Q: The target is the Elongation factor G-binding protein C-terminal treble-clef zinc-finger domain-containing protein from Oceanithermus.

Target sequence: MAEDCDERSIIARYFPGTPPELWPAGEVLYFRDELGRIVLREAPLELRFEVLERVPSGKPVLCDACKRQRARHEAVFARAELPQADGRHYLYRTFCADTASCAERAEPRHLREILARVILH

Starting binder sequence: SKIEELLKKLEEETDDPALIDDVKYNYRIKDYEELISLVEFLVEFNDDDDIIEEIYDELIEVVEEEEKQ

Structure prediction before any mutation:
């Protein structure tokens, strides 16, 4: 019941047709789950990225969350299923390997830009 | 079109059909922002292939030219 009092929960329960871009800003979570997936969440929007086996090997890459240029051992490639695509399409992104440190640097607006891809067709 | 020519070259250059399917998907739905981001991902993912980087550079020019119109 306490979770039902925030504005995003109220919109989800009572105004489910509201386009997500009109929702008030919520808490943006960016962390590793127990399976090592990179999770971005601003309820009800969520992406869970599986870390890919190929690692950056040569040139520096750009982290899509914190926008910092990373050396090859500081980054991972990852992909998440797009829920509107019936498991056929993925979102591919590059992240810092250390999600906790990256989360201290990442601006919520950049995390929201990634999450916004959930609602684009 | 120029974009379709570039995507065909990209498909010939990569061995990842799932990634190419997503490149084609984003072109089909006209999400050029994500199309560019995905090809940039491919440049980093295949960092030993300069041809992919050349395709990316050309793609940016073509998309920017279309946006000016």
């Amino acid at each position: 019941m306490a979770e039902d009092c925030d504005e995003r929960s109220i919109i989800a329960r009572y105004f489910p047709g509201t386009p997500p871009e009109l929702w008030p800003a919520g808490e943006v979570l960016y962390f590793r789950d127990e399976l090592g997936r990179i999770v971005l969440r601003e309820a009800p929007l969520e992406l869970r990225f599986e870390v890919l086996e190929r690692v950056p090997s040569g040139k520096p890459v750009l982290c899509d969350a914190c926008k910092r240029q990373r050396a090859r051992h500081e980054a991972v490639f990852a992909r998440a299923e797009l829920p509107q695509a019936d498991g056929r399409h993925y979102l591919y992104r590059t992240f810092c390997a250390d999600t906790a440190s990256c989360a201290e640097r990442a601006e919520p607006r950049h995390l929201r830009e990634i999450l916004a891809r959930v609602i684009l067709h | 079109s120029k974009i379709e020519e570039l995507l065909k070259k990209l498909e010939e250059e990569t061995d990842d059909p799932a990634l190419i399917d997503d490149v084609k998907y984003n072109y089909r739905i006209k999400d050029y922002e994500e199309l560019i981001s995905l090809v940039e991902f491919l440049v980093e993912f295949n960092d030993d292939d300069d041809i992919i980087e050349e395709i990316y550079d050309e793609l940016i020019e073509v998309v920017e030219e279309e946006e000016k119109q």

A: All structures and effects described here are a structural model's predictions, unverified by measurement.

Q: In your opinion, does mutating the binder's Asp31 to Asn push affinity up or down?

A: Sharply down, by prediction. Asp31, in a loop, forms a salt bridge with the target's Arg117. Asn is similar in size but neutral, and the variant has no reliable bound structure, suggesting that the charge matters.

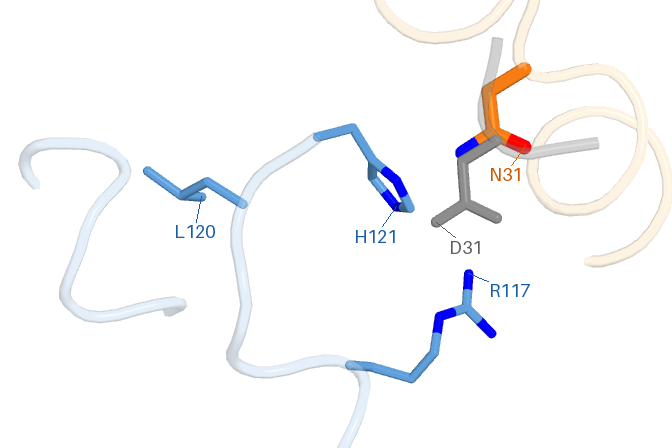
Asp31 to Asn near Arg117, with the old side chain gray, the new one orange and target residues blue. In every panel, a dashed line is a polar contact in that particular model; the text counts only contacts that most of the models share.

Q: Would you expect Phe45 to Met to destabilise the complex?

A: Yes, that is the prediction. Phe45, on the binder's third helix, lies against the target's Leu52, Arg54 and Phe77. Met still touches the last two, but loses Leu52 and a backbone hydrogen bond to Arg54. A flexible chain probably fills this site less well than a flat ring.

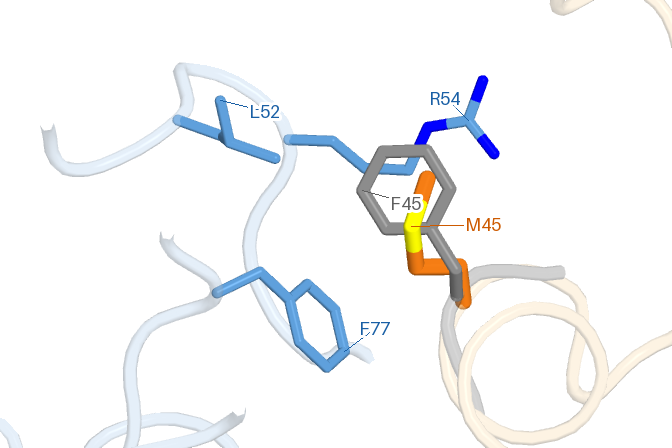
Phe45 to Met, with the target's Leu52, Arg54 and Phe77.

Q: Is the Phe45 to Ile variant a stronger binder than the starting design, our reference so far, or a weaker one?

A: A much weaker one, in the model, which cannot place it with confidence. Ile is hydrophobic too, but short and branched, and presumably cannot cover the same surface as the ring.

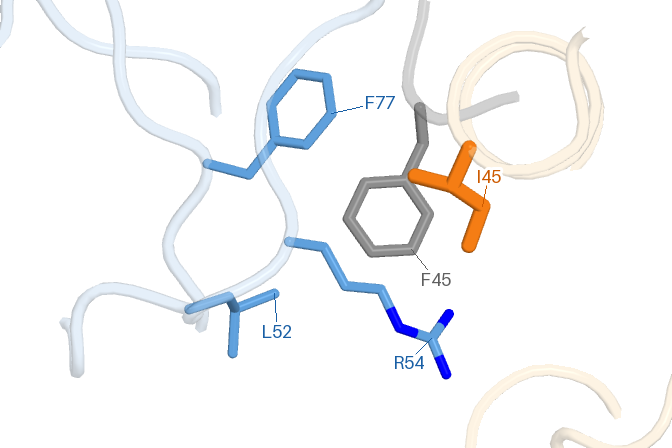
Phe45 to Ile, with the target's Leu52, Arg54 and Phe77.

Q: Tell me whether Asp31 to His affects binding.

A: It seems to: predicted binding weakens. His hydrogen-bonds to the target's Arg117 in place of the salt bridge. That costs less than Asn does, but both results point to a need for negative charge.

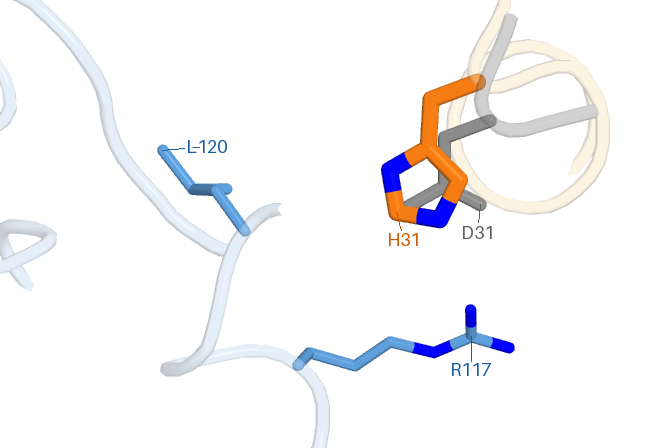
Asp31 to His, with the target's Arg117 and Leu120.

Q: Which way does Glu53 to Lys push affinity?

A: Steeply down, the model suggests. Glu53, on the binder's fourth helix, only grazes the target's Lys59, yet the variant has no dependable bound pose. Repulsion between the two lysines is a plausible cause.

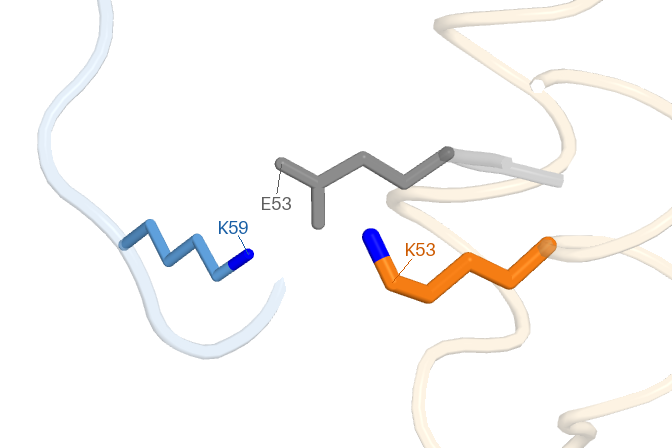
Glu53 to Lys, with the target's Lys59.

Q: Would Ile29 to Leu destabilise the complex?

A: No, the complex is likely stabilised. Ile29, on the binder's second helix, rests against the target's His121, whereas Leu hardly reaches it. The contacts don't explain the gain, though Leu generally suits helices better. This variant becomes the reference.

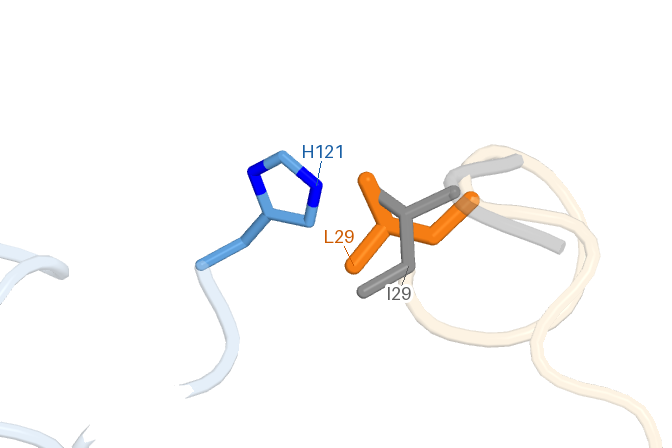
Ile29 to Leu, with the target's His121.

Q: Which better describes the Glu34 to Phe variant: stronger than the reference, or weaker?

A: Far weaker, as predicted. Glu34, on the third helix, forms salt bridges with the target's Arg93 and Arg117. Phe puts an uncharged bulky ring in their place, and no credible complex emerges. The two arginines probably need an acidic partner.

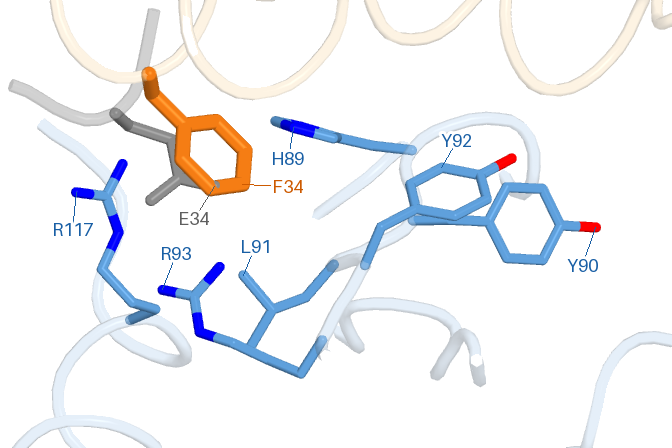
Glu34 to Phe, with target residues including Arg93 and Arg117.

Q: Does Asn26 to Lys affect binding?

A: It appears to: modelled binding weakens. Asn26, on the second helix, skims the target's Arg117, while Lys skims its Leu82 and Tyr90 instead. Such faint contacts explain little, although added positive charge near Arg117 may be unwelcome.

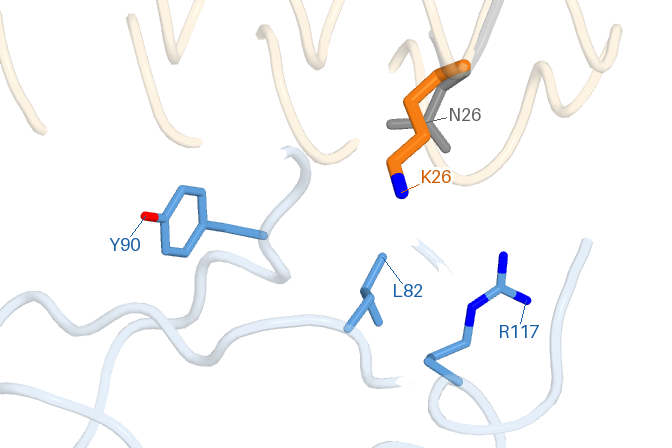
Asn26 to Lys, with the target's Leu82, Tyr90 and Arg117.

Q: What is your view of Phe41 to Ser: affinity up or down?

A: Down, by a large predicted margin. Phe41, on the third helix, nestles against the target's Phe77, Tyr92 and Arg93. With Ser, the binding pose becomes uncertain, probably because a small polar side chain leaves that strand surface uncovered.

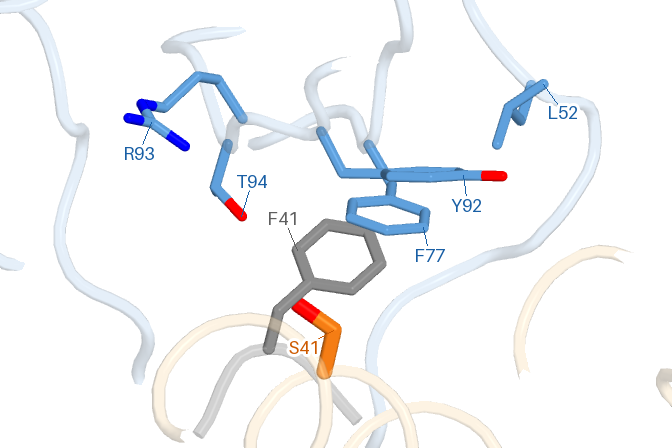
Phe41 to Ser, with target residues including Phe77, Tyr92 and Arg93.

Q: Would you expect Glu53 to Asp to destabilise the complex?

A: No, stability likely stays about the same. Asp brushes the target's Lys59 as Glu does, and the binder's Glu44 gains a hydrogen bond to the backbone of the target's Leu62. Given the Lys result, charge seems to matter more than length here. The reference keeps Glu53.

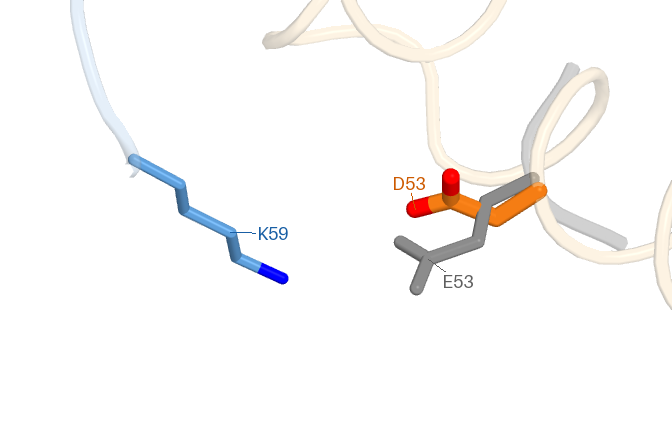
Glu53 to Asp, with the target's Lys59.

Q: Is the Glu34 to Asn variant stronger or weaker than the reference?

A: Weaker, according to the model. Asn hydrogen-bonds to the target's Arg93 and the backbone of its Tyr90 and Tyr92, but both salt bridges vanish. The binder shifts, pulling its Phe41 off the target's Phe77 and Arg93. The new bonds apparently cannot replace the charge.

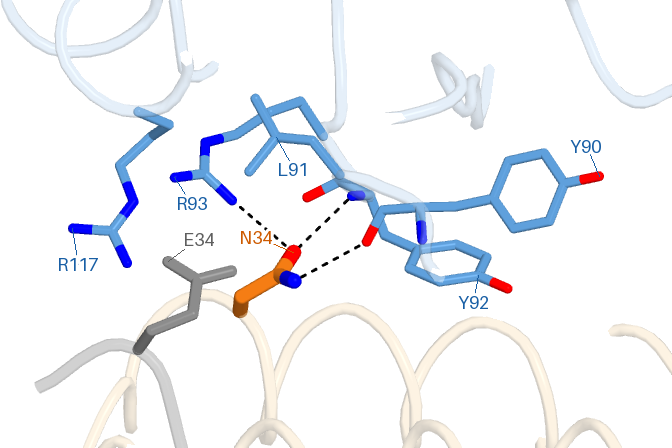
Glu34 to Asn, with the target's Tyr90, Tyr92, Arg93 and Arg117.

Q: Tell me whether Asp22 to Arg changes binding.

A: It seems to: predicted binding weakens greatly. Asp22, on the second helix, hydrogen-bonds to the target's His89 and Tyr90 backbone and lies against its Tyr92. The variant cannot be positioned reliably. Long, positive Arg is probably a poor substitute for a compact hydrogen-bond acceptor.

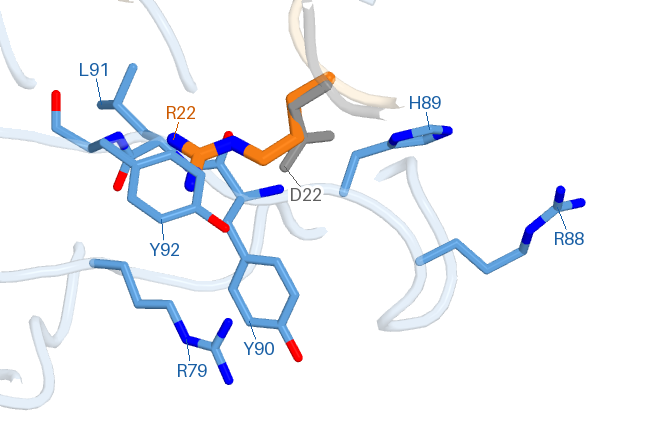
Asp22 to Arg, laid onto the earlier design's pose, with the target's His89, Tyr90 and Tyr92.

Q: Do you think Glu44 to Lys moves affinity up or down?

A: Up, by prediction. On the third helix, both side chains lie against the target's Val61 and Phe77, which their carbon stems suit. The variant adds a backbone hydrogen bond from position 44 to the target's Arg72, and the binder's Asp22 gains a hydrogen bond to the target's Tyr92. Better seating may therefore matter more than the charge reversal. Lys44 joins Leu29 in the reference.

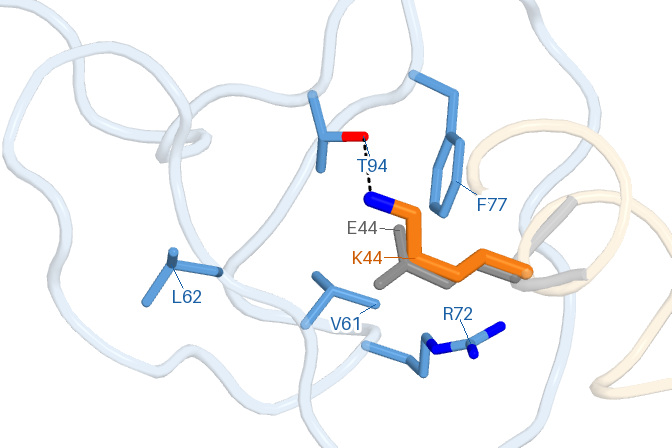
Glu44 to Lys, with target residues including Val61, Arg72 and Phe77.

Q: Would Tyr25 to Ile destabilise the complex?

A: Yes, it is likely destabilised severely. Tyr25, on the second helix, leans on the target's His89. Ile meets the target's Gly87 and Arg88 instead, and the binder's Asp22 loses its hold on the target's Tyr92. The aromatic ring may help align this helix with the target's loop.

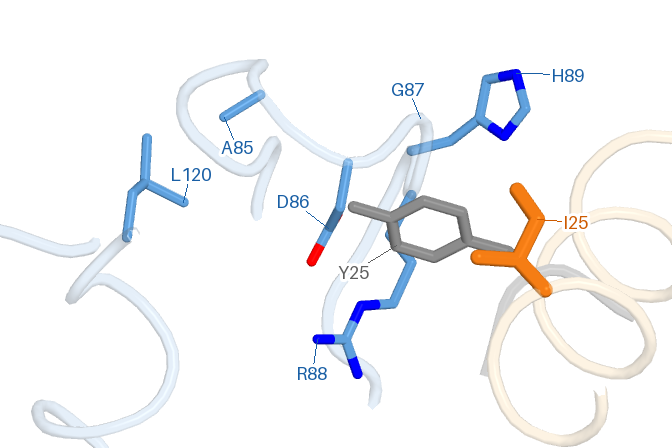
Tyr25 to Ile, with target residues including Gly87, Arg88 and His89.

Q: Which describes the Ala18 to Gln variant, a stronger binder or a weaker one?

A: A stronger one, in the model. Ala18, on the second helix, scarcely reaches the target's Arg79 and Tyr92. Gln hydrogen-bonds to the backbone of the target's Arg88 and rests on its Tyr90, so the extra length and polar tip probably pay off. Gln18 is carried into the reference.

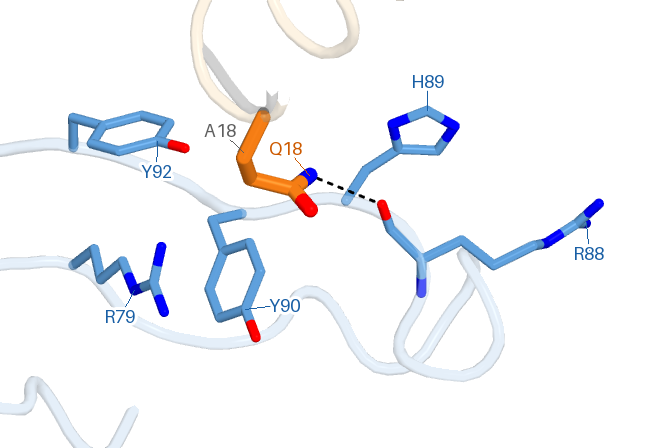
Ala18 to Gln, with target residues including Arg88 and Tyr90.

Q: Does Asp48 to His affect binding?

A: Apparently so: computed binding weakens. Asp48, in a loop, forms a salt bridge with the target's Arg72 and a hydrogen bond to its Lys59 backbone. His merely rests against Lys59, and the binder's Asp47 also loses its salt bridge to the target's Arg54. The acid seems to secure this loop.

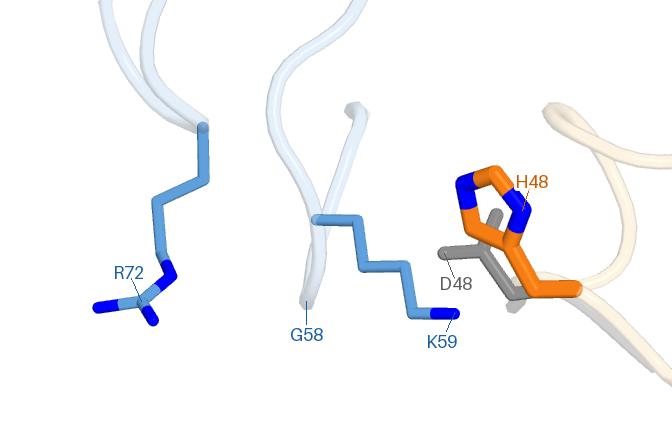
Asp48 to His, with the target's Gly58, Lys59 and Arg72.

Q: And Phe41 to Met: is affinity pushed up or down?

A: Far down, the model predicts. Met keeps contact with the target's Tyr92 and Arg93 but misses its Phe77. The binder's Lys44 and Phe45 also lose their backbone hydrogen bonds to the target. Together with Ser, this suggests that the ring supports the neighbouring contacts too.

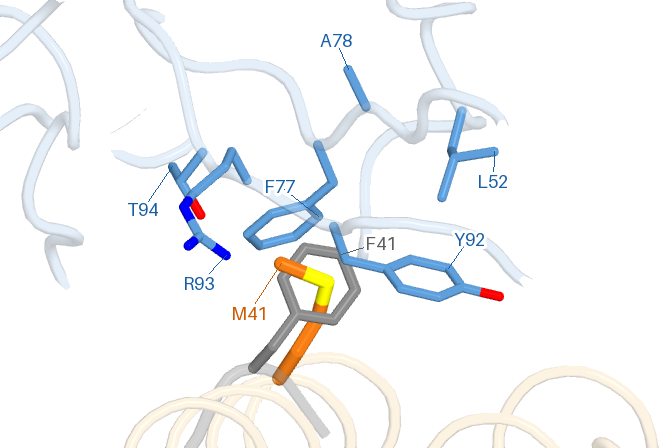
Phe41 to Met, with target residues including Phe77, Tyr92 and Arg93.

Q: Would you expect Tyr25 to Leu to destabilise the complex?

A: Yes, a large loss of stability is likely. Leu touches the target's His89 just as Tyr does, so the contacts alone don't account for it. Since Ile also fares badly, Tyr's ring or hydroxyl probably supplies something aliphatic side chains lack.

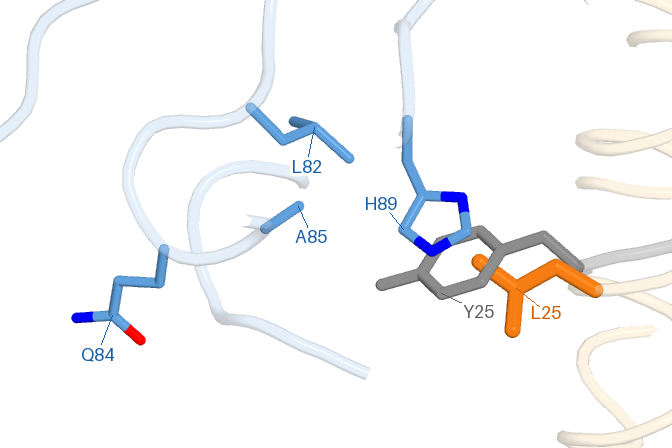
Tyr25 to Leu, with target residues including His89.

Q: Which design comes out best overall?

A: The one combining Ala18 to Gln, Ile29 to Leu and Glu44 to Lys. It is predicted to bind far better than the starting design, with a confidently modelled interface.

Final binder sequence: SKIEELLKKLEEETDDPQLIDDVKYNYRLKDYEELISLVEFLVKFNDDDDIIEEIYDELIEVVEEEEKQ

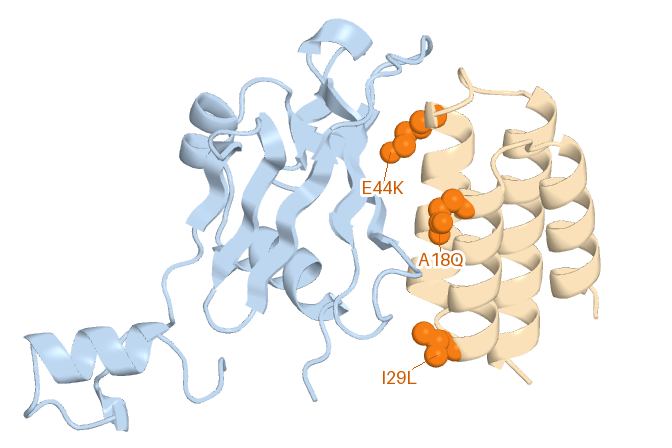
The whole final complex, with the target pale blue, the binder pale orange and side chains that differ from the start as orange spheres.

Q: What does this target want from a binder?

A: The predictions favor aromatic packing flanked by acids. The binder's Phe41 and Phe45 cover the target's surface around Phe77, and its Tyr25 meets the target's His89. Acids at binder positions 31 and 34 pair with the target's Arg117, with 34 also reaching Arg93, while Asp47 and Asp48 engage the target's Arg54 and Arg72. Asp22 and Gln18 supply hydrogen bonds along the target's stretch from Arg88 to Tyr92. The model also prefers Leu at binder position 29 and Lys at 44, and accepts either acid at 53.

The predictions argue against replacing those three rings with nonaromatic side chains, removing the charge at 31, 34 or 48, or placing positive charge at 22, 26 or 53.